The target is a response regulator receiver domain-containing protein from Rhizobium, shown here by what may be a single domain: MSEVAKLDGKKILIVEDEFFLAVDTAQSLEDAGAHVLGPCGNKDEALRILAEHSPSAALLDINLGDGSDFTVAEALAVRGIPFVFMTGYDLELIPPQFAGVARLQKPMRLRQIVDALETII

The starting design is a 64-residue minibinder with two helices: SEEMVKEVIERKERRIAFQELFEIGLKKYNPEKYEKEKKMMEKHLENMYLDLEDLKEELKRLQQ

Modelled complex:
Amino acid sequence: MSEVAKLDGKKILIVEDEFFLAVDTAQSLEDAGAHVLGPCGNKDEALRILAEHSPSAALLDINLGDGSDFTVAEALAVRGIPFVFMTGYDLELIPPQFAGVARLQKPMRLRQIVDALETII
Amino acid sequence: SEEMVKEVIERKERRIAFQELFEIGLKKYNPEKYEKEKKMMEKHLENMYLDLEDLKEELKRLQQ
Repeated sequence: MSEVAKLDGKKILIVEDEFFLAVDTAQSLEDAGAHVLGPCGNKDEALRILAEHSPSAALLDINLGDGSDFTVAEALAVRGIPFVFMTGYDLELIPPQFAGVARLQKPMRLRQIVDALETII
Repeated sequence: SEEMVKEVIERKERRIAFQELFEIGLKKYNPEKYEKEKKMMEKHLENMYLDLEDLKEELKRLQQ
């Protein structure tokens, strides 16, 4: 079984501000056949991408910058775009409106990312 | 295909090598940031090696 083609044809937005994670995650998803939008490290860039593109799904870091900001999650939800939260080691509060959204603890294995994305797409 | 998996393995090996050099450089030239991020970086490197091993196992299956 190969992860290499499981996301063929899917457009995936990555919102992650940690350089080493963002770069490896983006390349790994491209190796799995996806078209990566971003990776971007802040909400303004993510919103600009959403204004111009319709991703199949998104990977969204809960903690962009200096606190939890759910503006990007709200934009994804309004557009009907499914997404997965990426969480750090600390406990993060997620608003009840997003309680049903899948969460992956950073750093992830490629299988975890691909499995989560396949489930929500 | 076997050739696609070989290419993915090569790219992952290069990213692992880059990550190892990046960590050495960060420790030497920005030790405060290194200490802040080292736990996450080390675990990510472990995951990269495990993902590489999965790819090598897939290559072996394709070569049978």

The site offers several kinds of surface. The target's F19, F20 and L21 form a hydrophobic patch beside the acidic E18, followed by a polar stretch of helix bearing D24, Q27, S28 and D31. Nearby lie the loop residue Y89, a segment running from K106 through P107 and R109 to L110, and the N-terminal S2 and V4. The binder's first helix lies mainly along the polar stretch, while its second runs from Y89 toward the N-terminus. All structures here are computed, and every effect on binding is a model's judgment of the interface, with no measurement behind it. Each mutant is compared with the reference, the best design up to that point, beginning with the starting design.

K12R changes a lysine of the binder's first helix that forms a salt bridge with the target's D24 and a hydrogen bond to S28. The edit is predicted to be harmful. Arginine keeps the bond to S28, but pairs with D31 instead of D24 and rests against L110. The binder's H44 and M48 also lose packing against the target's L21 and D24, respectively. Although the charge is conserved, it seems less useful once it has moved away from D24.

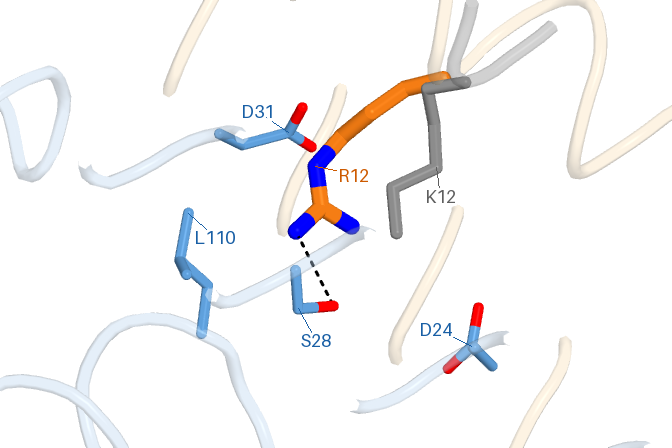
K12R, with the old side chain in gray, the new one in orange, and the target's D24, S28, D31 and L110 in blue. These views use one predicted model apiece and draw its polar contacts as dashes; some don't hold up in repeat predictions, and the text doesn't count them.

D51Y replaces an aspartate in the second helix that packs against the target's R109 and L110, forming a salt bridge with the first and a hydrogen bond to the backbone of the second. It is predicted to be very harmful, and the mutant cannot be placed on the target with confidence. A large, neutral ring probably cannot substitute for a compact carboxylate that meets both a charge and a backbone group.

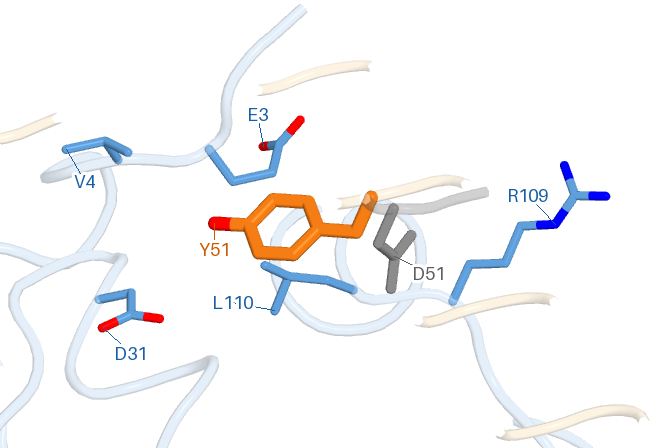
D51Y, shown with the target's V4, D31, R109 and L110.

One turn earlier, N47T alters an asparagine that hydrogen-bonds to the backbone of the target's P107 and lies against R109. This edit is predicted to be harmless, though no improvement. Threonine gives up the hydrogen bond but packs against both residues, while the binder's V8 and H44 lose contact with the target's V4 and P107, respectively. The bond appears dispensable when packing takes its place. The reference keeps N47.

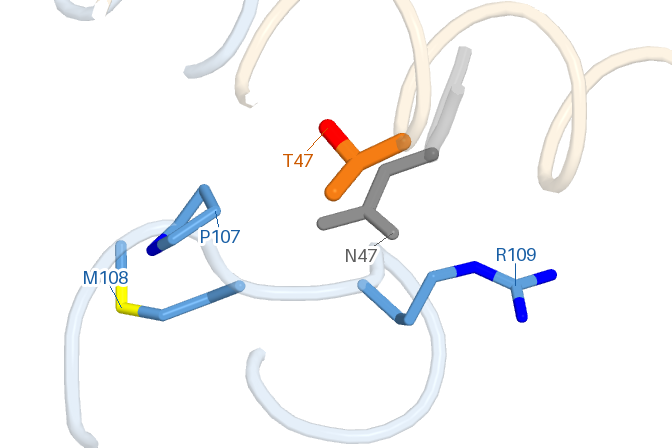
N47T beside the target's P107, M108 and R109.

K43E reverses the charge of a second-helix residue that leans on the target's P107. The reversal is predicted to be helpful, and this mutant becomes the reference. Glutamate still touches P107 and now also packs against the target's Y89 and hydrogen-bonds to it. Elsewhere, the binder's F22 comes to rest on the target's F19. A carboxylate is a good acceptor for a tyrosine hydroxyl, so a firmer hold on Y89 is a likely source of the gain.

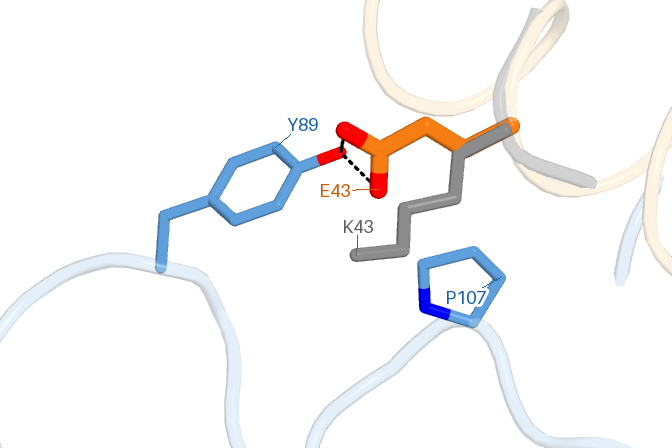
K43E with the target's Y89 and P107.

In the first helix, R11H replaces an arginine that forms a salt bridge with the target's D31. The prediction is a harmless exchange, and the reference stays as it is. Histidine packs against D31 and hydrogen-bonds to it, and the binder's Q19 gains contact with the target's F20. A polar partner seems sufficient here, perhaps because the binder's R15 also supplies a charge to D31.

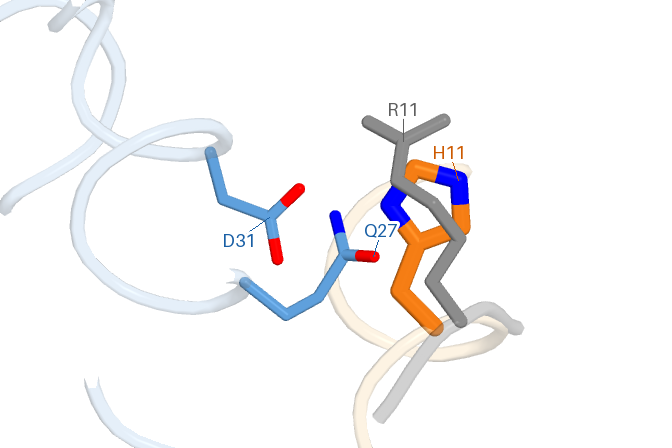
R11H near the target's Q27 and D31.

M40T+L50K changes two positions in the second helix. M40 fits among the target's F20, Y89, K106 and P107, with a backbone hydrogen bond to Y89; L50 packs against the target's R109 and makes a backbone hydrogen bond with it. Together the edits are predicted to be very harmful. K50 preserves the contacts with R109, but T40 has no lasting contact with the target. The binder shifts, and its F18, K39 and M41 lose their packing on the target's F19, Y89 and F20, respectively. Threonine may be too short to fill the space left by methionine, although the pair does not separate that effect from the added charge at 50.

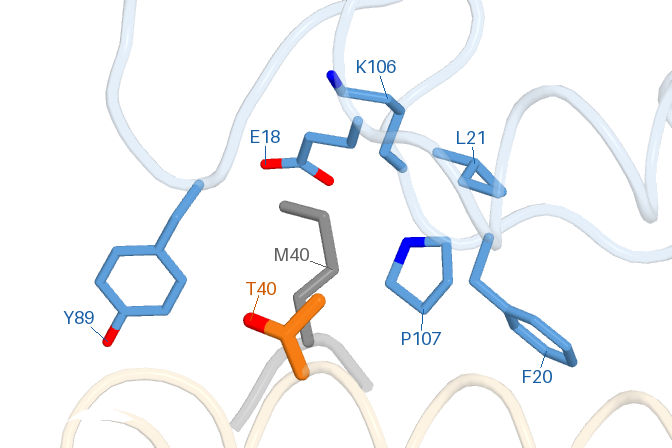
M40T, with the target's F20, Y89, K106 and P107 among the residues drawn.

F18W enlarges a first-helix ring that packs against the target's F19. On this reference, the edit is predicted to be very harmful. The binder adopts a different pose, with tryptophan against the target's L37, G38 and I49, away from the original site. These contacts show where the binder goes but do not explain why it moves.

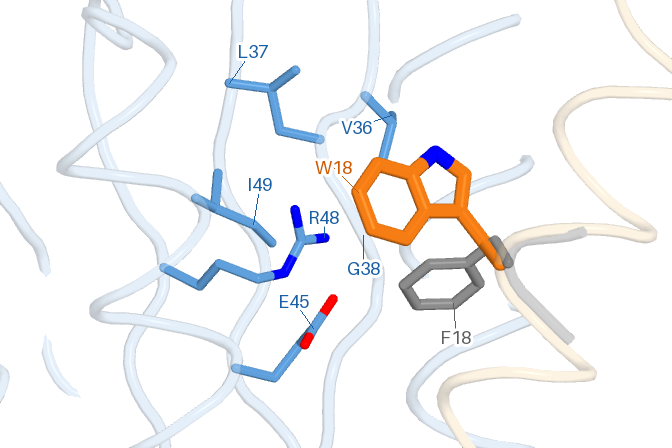
F18W near the target's L37, G38 and I49, with the reference binder overlaid on the mutant's pose.

Q19R+D51Y combines an edit at a first-helix glutamine that only grazes the target's F20 with the earlier replacement of the aspartate that holds the target's R109 and L110. This combination is predicted to be very harmful, and no reliable pose emerges. Since D51Y alone did the same to the starting design, it could account for the result, which says little about arginine at 19.

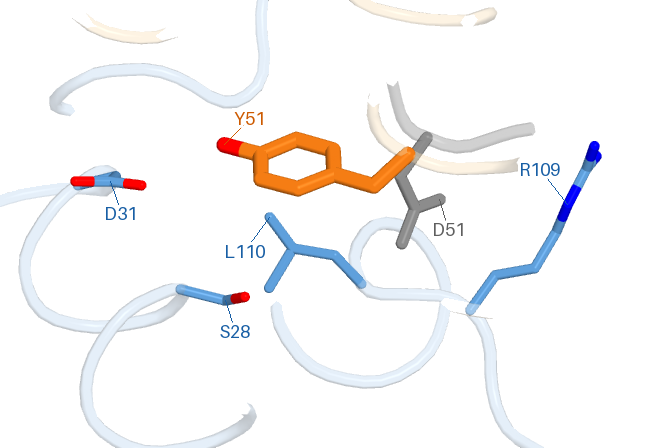
D51Y in the double mutant, with the target's S28, D31, R109 and L110.

L50R puts arginine in place of the leucine that packs against the target's R109 and bonds to it through the backbone. The predicted effect is harmful. The binder sits differently, and R50 finds no consistent partner. A positive charge beside the target's arginine may be unfavorable, but lysine kept these contacts in the earlier double mutant, so charge alone is an uncertain explanation.

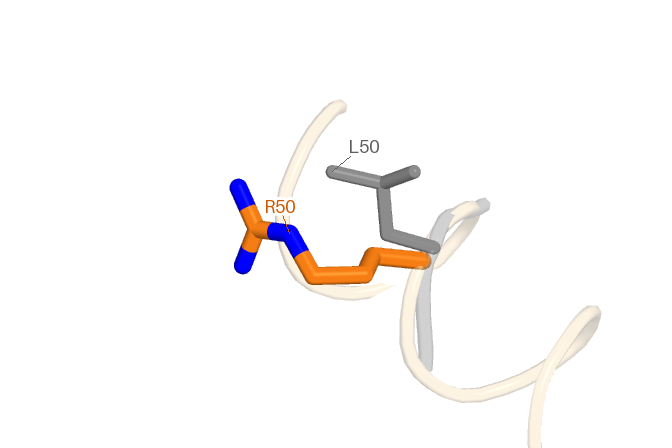
L50R, with the reference binder overlaid on the mutant's pose and no target residue near enough to draw.

Q19M+E37D edits both helices where they meet the target's F20. The binder's Q19 scarcely reaches that ring, while its E37 packs against it and lies near the like charge of the target's E18. The pair is predicted to be helpful, and both edits join K43E in the reference. Methionine packs on F20, and aspartate retains both the F20 contact and the proximity to E18. The binder's K33 also gains a salt bridge with the target's E18. A flexible nonpolar chain should suit an aromatic face, and a shorter acid may make room for the new ion pair, but neither edit can be credited separately.

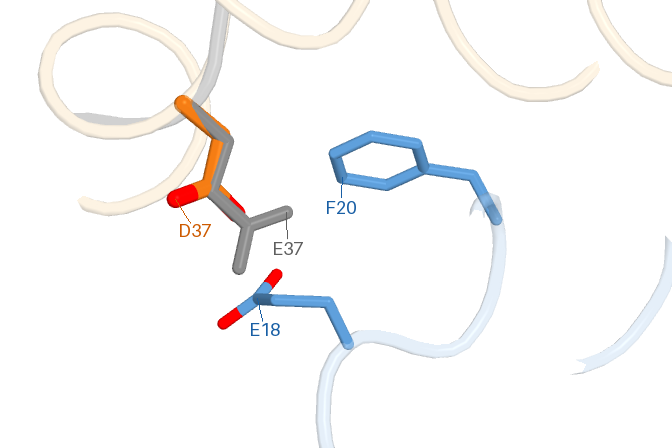
E37D next to the target's E18 and F20.

F18W+L55Y enlarges the ring that rests on the target's F19, together with a second-helix leucine that just brushes the target's S2 and V4. These edits are predicted to be harmless, with no net gain, and are not kept. W18 stays on F19 and Y55 packs against V4, while the binder's H44 loses its packing against the target's D24. Tryptophan can therefore be accommodated at 18, at least in this company.

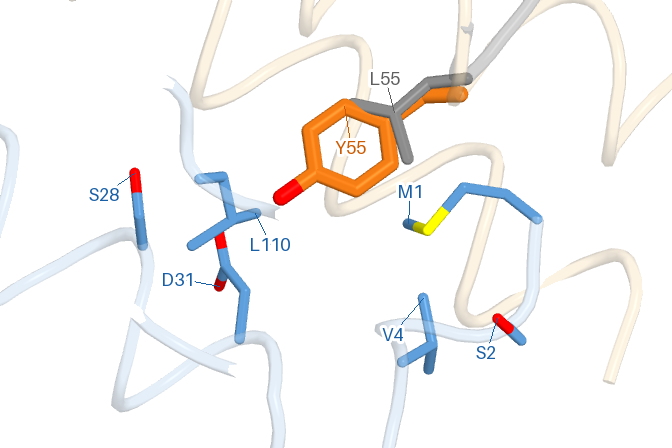
L55Y, with the target's S2, V4, D31 and L110 among its surroundings.

D51E adds one methylene to the aspartate that pairs with the target's R109 and both packs on L110 and bonds to its backbone. Small as it is, the edit is predicted to be very harmful. The pose changes, and glutamate makes no sustained contact with the target. Taken with D51Y, this suggests that the position needs aspartate's geometry as well as its charge, since the carboxylate must reach two partners at once.

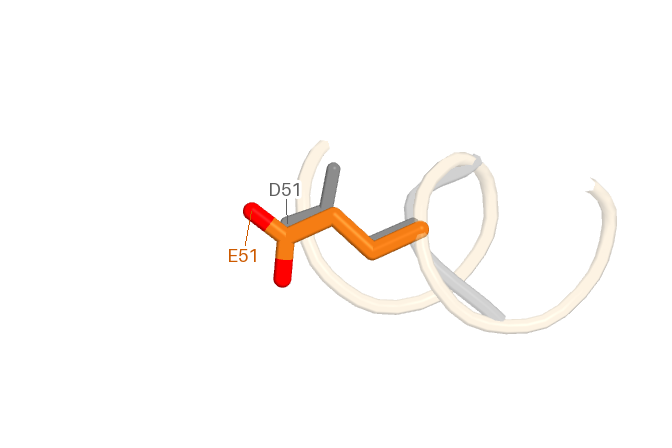
D51E, with the reference binder overlaid on the mutant's pose and no target residue within drawing range.

F22Y adds a hydroxyl to a first-helix ring that lies against the target's F19 and F20. The addition is predicted to be harmless and leaves the reference unchanged. Tyrosine packs against the same two residues, so the ring probably does the work, and the hydroxyl neither helps nor interferes.

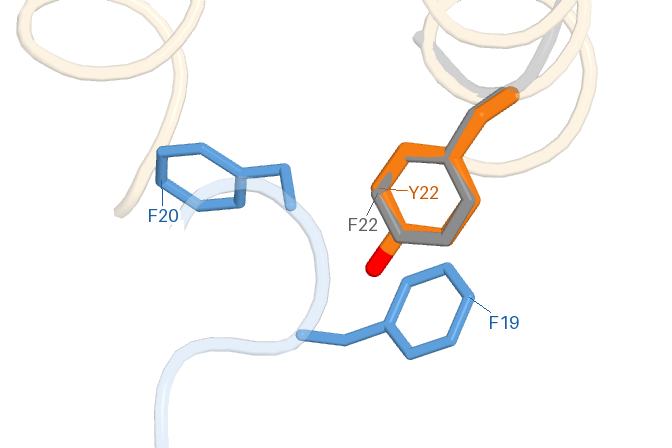
F22Y with the target's F19 and F20.

F18W now appears alone on the current reference, again replacing the phenylalanine that contacts the target's F19. Here it is predicted to be harmless, without enough benefit to be kept. Tryptophan packs on F19, and the binder's D54 gains a salt bridge with the target's R111. This reference differs from the one on which F18W was harmful only by Q19M+E37D. Those edits may steady the pose enough to tolerate the larger ring, a reminder that an edit's effect can depend on the surrounding sequence.

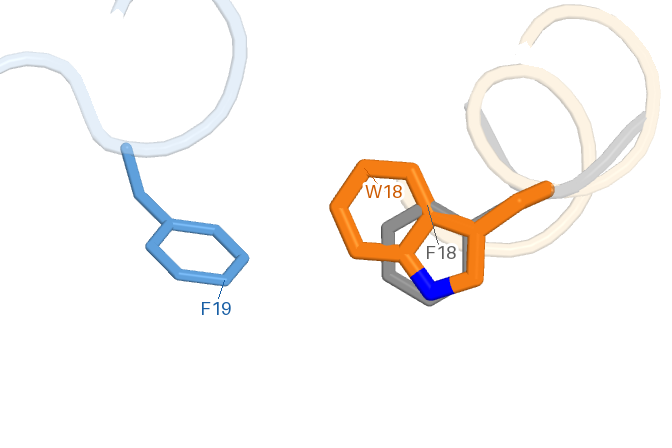
F18W beside the target's F19.

M19Y replaces the recently introduced methionine, which packs against the target's F20. The model predicts a harmful effect. Tyrosine still meets F20, but its neighbors rearrange: the binder's F18 moves from the target's F19 to F20, its F22 loses the target's F19, and its M41 loses F20. A rigid ring seems to disturb a cluster into which flexible methionine fits, leaving the target's F19 less well covered.

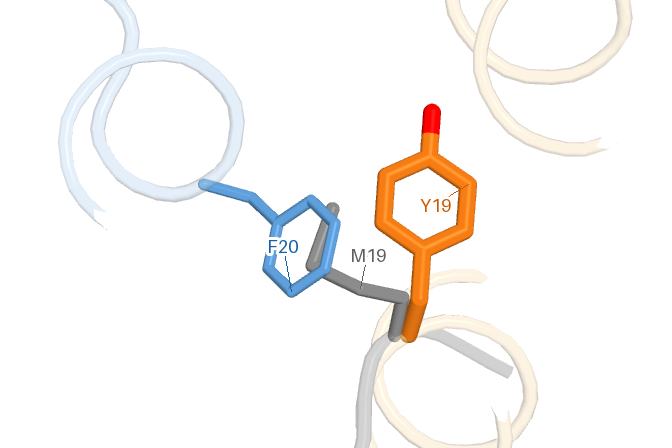
M19Y against the target's F20.

Y29N+K60R changes one residue in each helix, neither of which has a persistent contact with the target. The double edit is predicted to be very harmful. R60 remains out of contact, while N29 touches the target's N42, outside the usual site. The contacts do not explain the loss. Y29 might help hold the binder's own helices in place, but the pair cannot establish which edit is responsible.

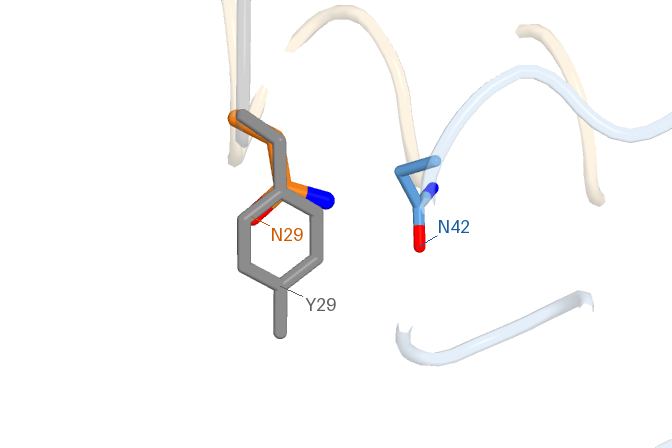
Y29N near the target's N42, with the reference binder overlaid on the mutant's pose.

K12L substitutes a hydrocarbon side chain for the lysine that pairs with the target's D24 and hydrogen-bonds to S28. This is predicted to be harmful. Leucine makes neither interaction and only skims D24, and new packing of the binder's R15 against D24 does not make up the difference. Both replacements at 12 give up the salt bridge to D24, which points to that ion pair as the likely value of lysine.

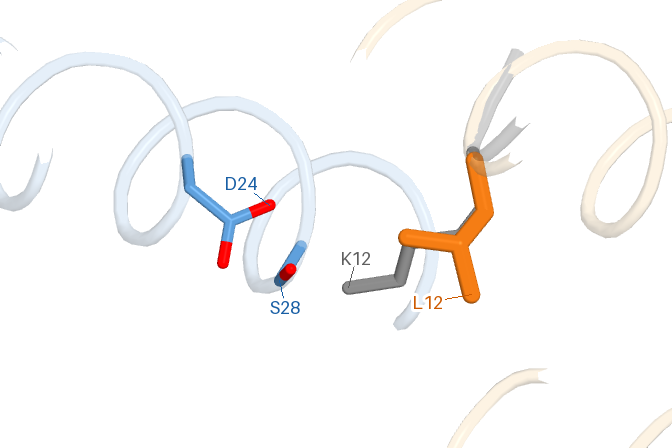
K12L with the target's D24 and S28.

L55Y, made on its own, replaces the leucine at the fringe of the target's S2 and V4. The edit is predicted to be harmless, much as it was alongside F18W, and is not adopted. Tyrosine packs against V4, but extra contact at this edge of the site apparently adds little.

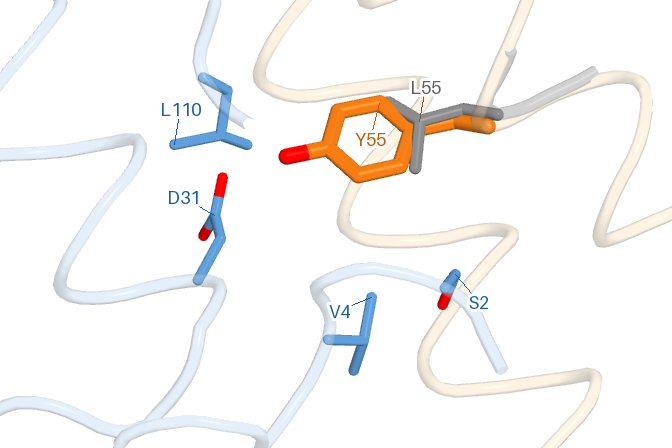
L55Y near the target's S2, V4, D31 and L110.

The best design overall carries Q19M+E37D+K43E, and its confidently modelled interface is predicted to be much better than that of the starting design: SEEMVKEVIERKERRIAFMELFEIGLKKYNPEKYEKDKKMMEEHLENMYLDLEDLKEELKRLQQ

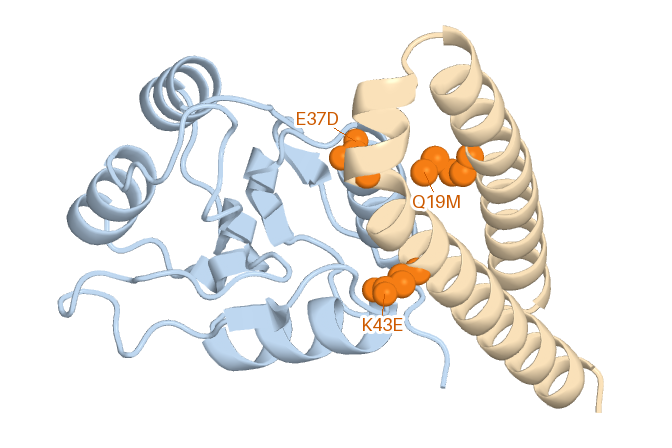
The final complex, with the target in pale blue, the binder in pale orange, and the side chains that differ from the start as orange spheres.

The predictions favor a binder that covers the target's hydrophobic patch and matches the polar groups beside it precisely. The clearest requirement is aspartate at binder position 51, facing the target's R109 and the backbone of L110; neither glutamate nor tyrosine serves. At the acidic helix, the binder's K12 and R15 meet the target's D24, S28 and D31, with the binder's H44 also bonding to D24. Lysine is preferred at 12 over both arginine and leucine. At 43, glutamate is favored over lysine, probably for its bond to the target's Y89.

Over the target's F19 and F20, the favored arrangement has aromatic rings at binder positions 18 and 22 and a flexible methionine at 19, the last supported in combination with D37. The binder's M40, lodged among the target's F20, Y89, K106 and P107, is worth keeping, though its only replacement came with a second edit. Positions 11, 22, 47 and 55 each accept the alternative tried without gaining from it, and tryptophan at 18 is tolerated only in designs carrying Q19M+E37D. The predictions argue against tyrosine at 19 and arginine at 50, and against assuming that residues outside the interface, such as the binder's Y29 and K60, can be changed freely.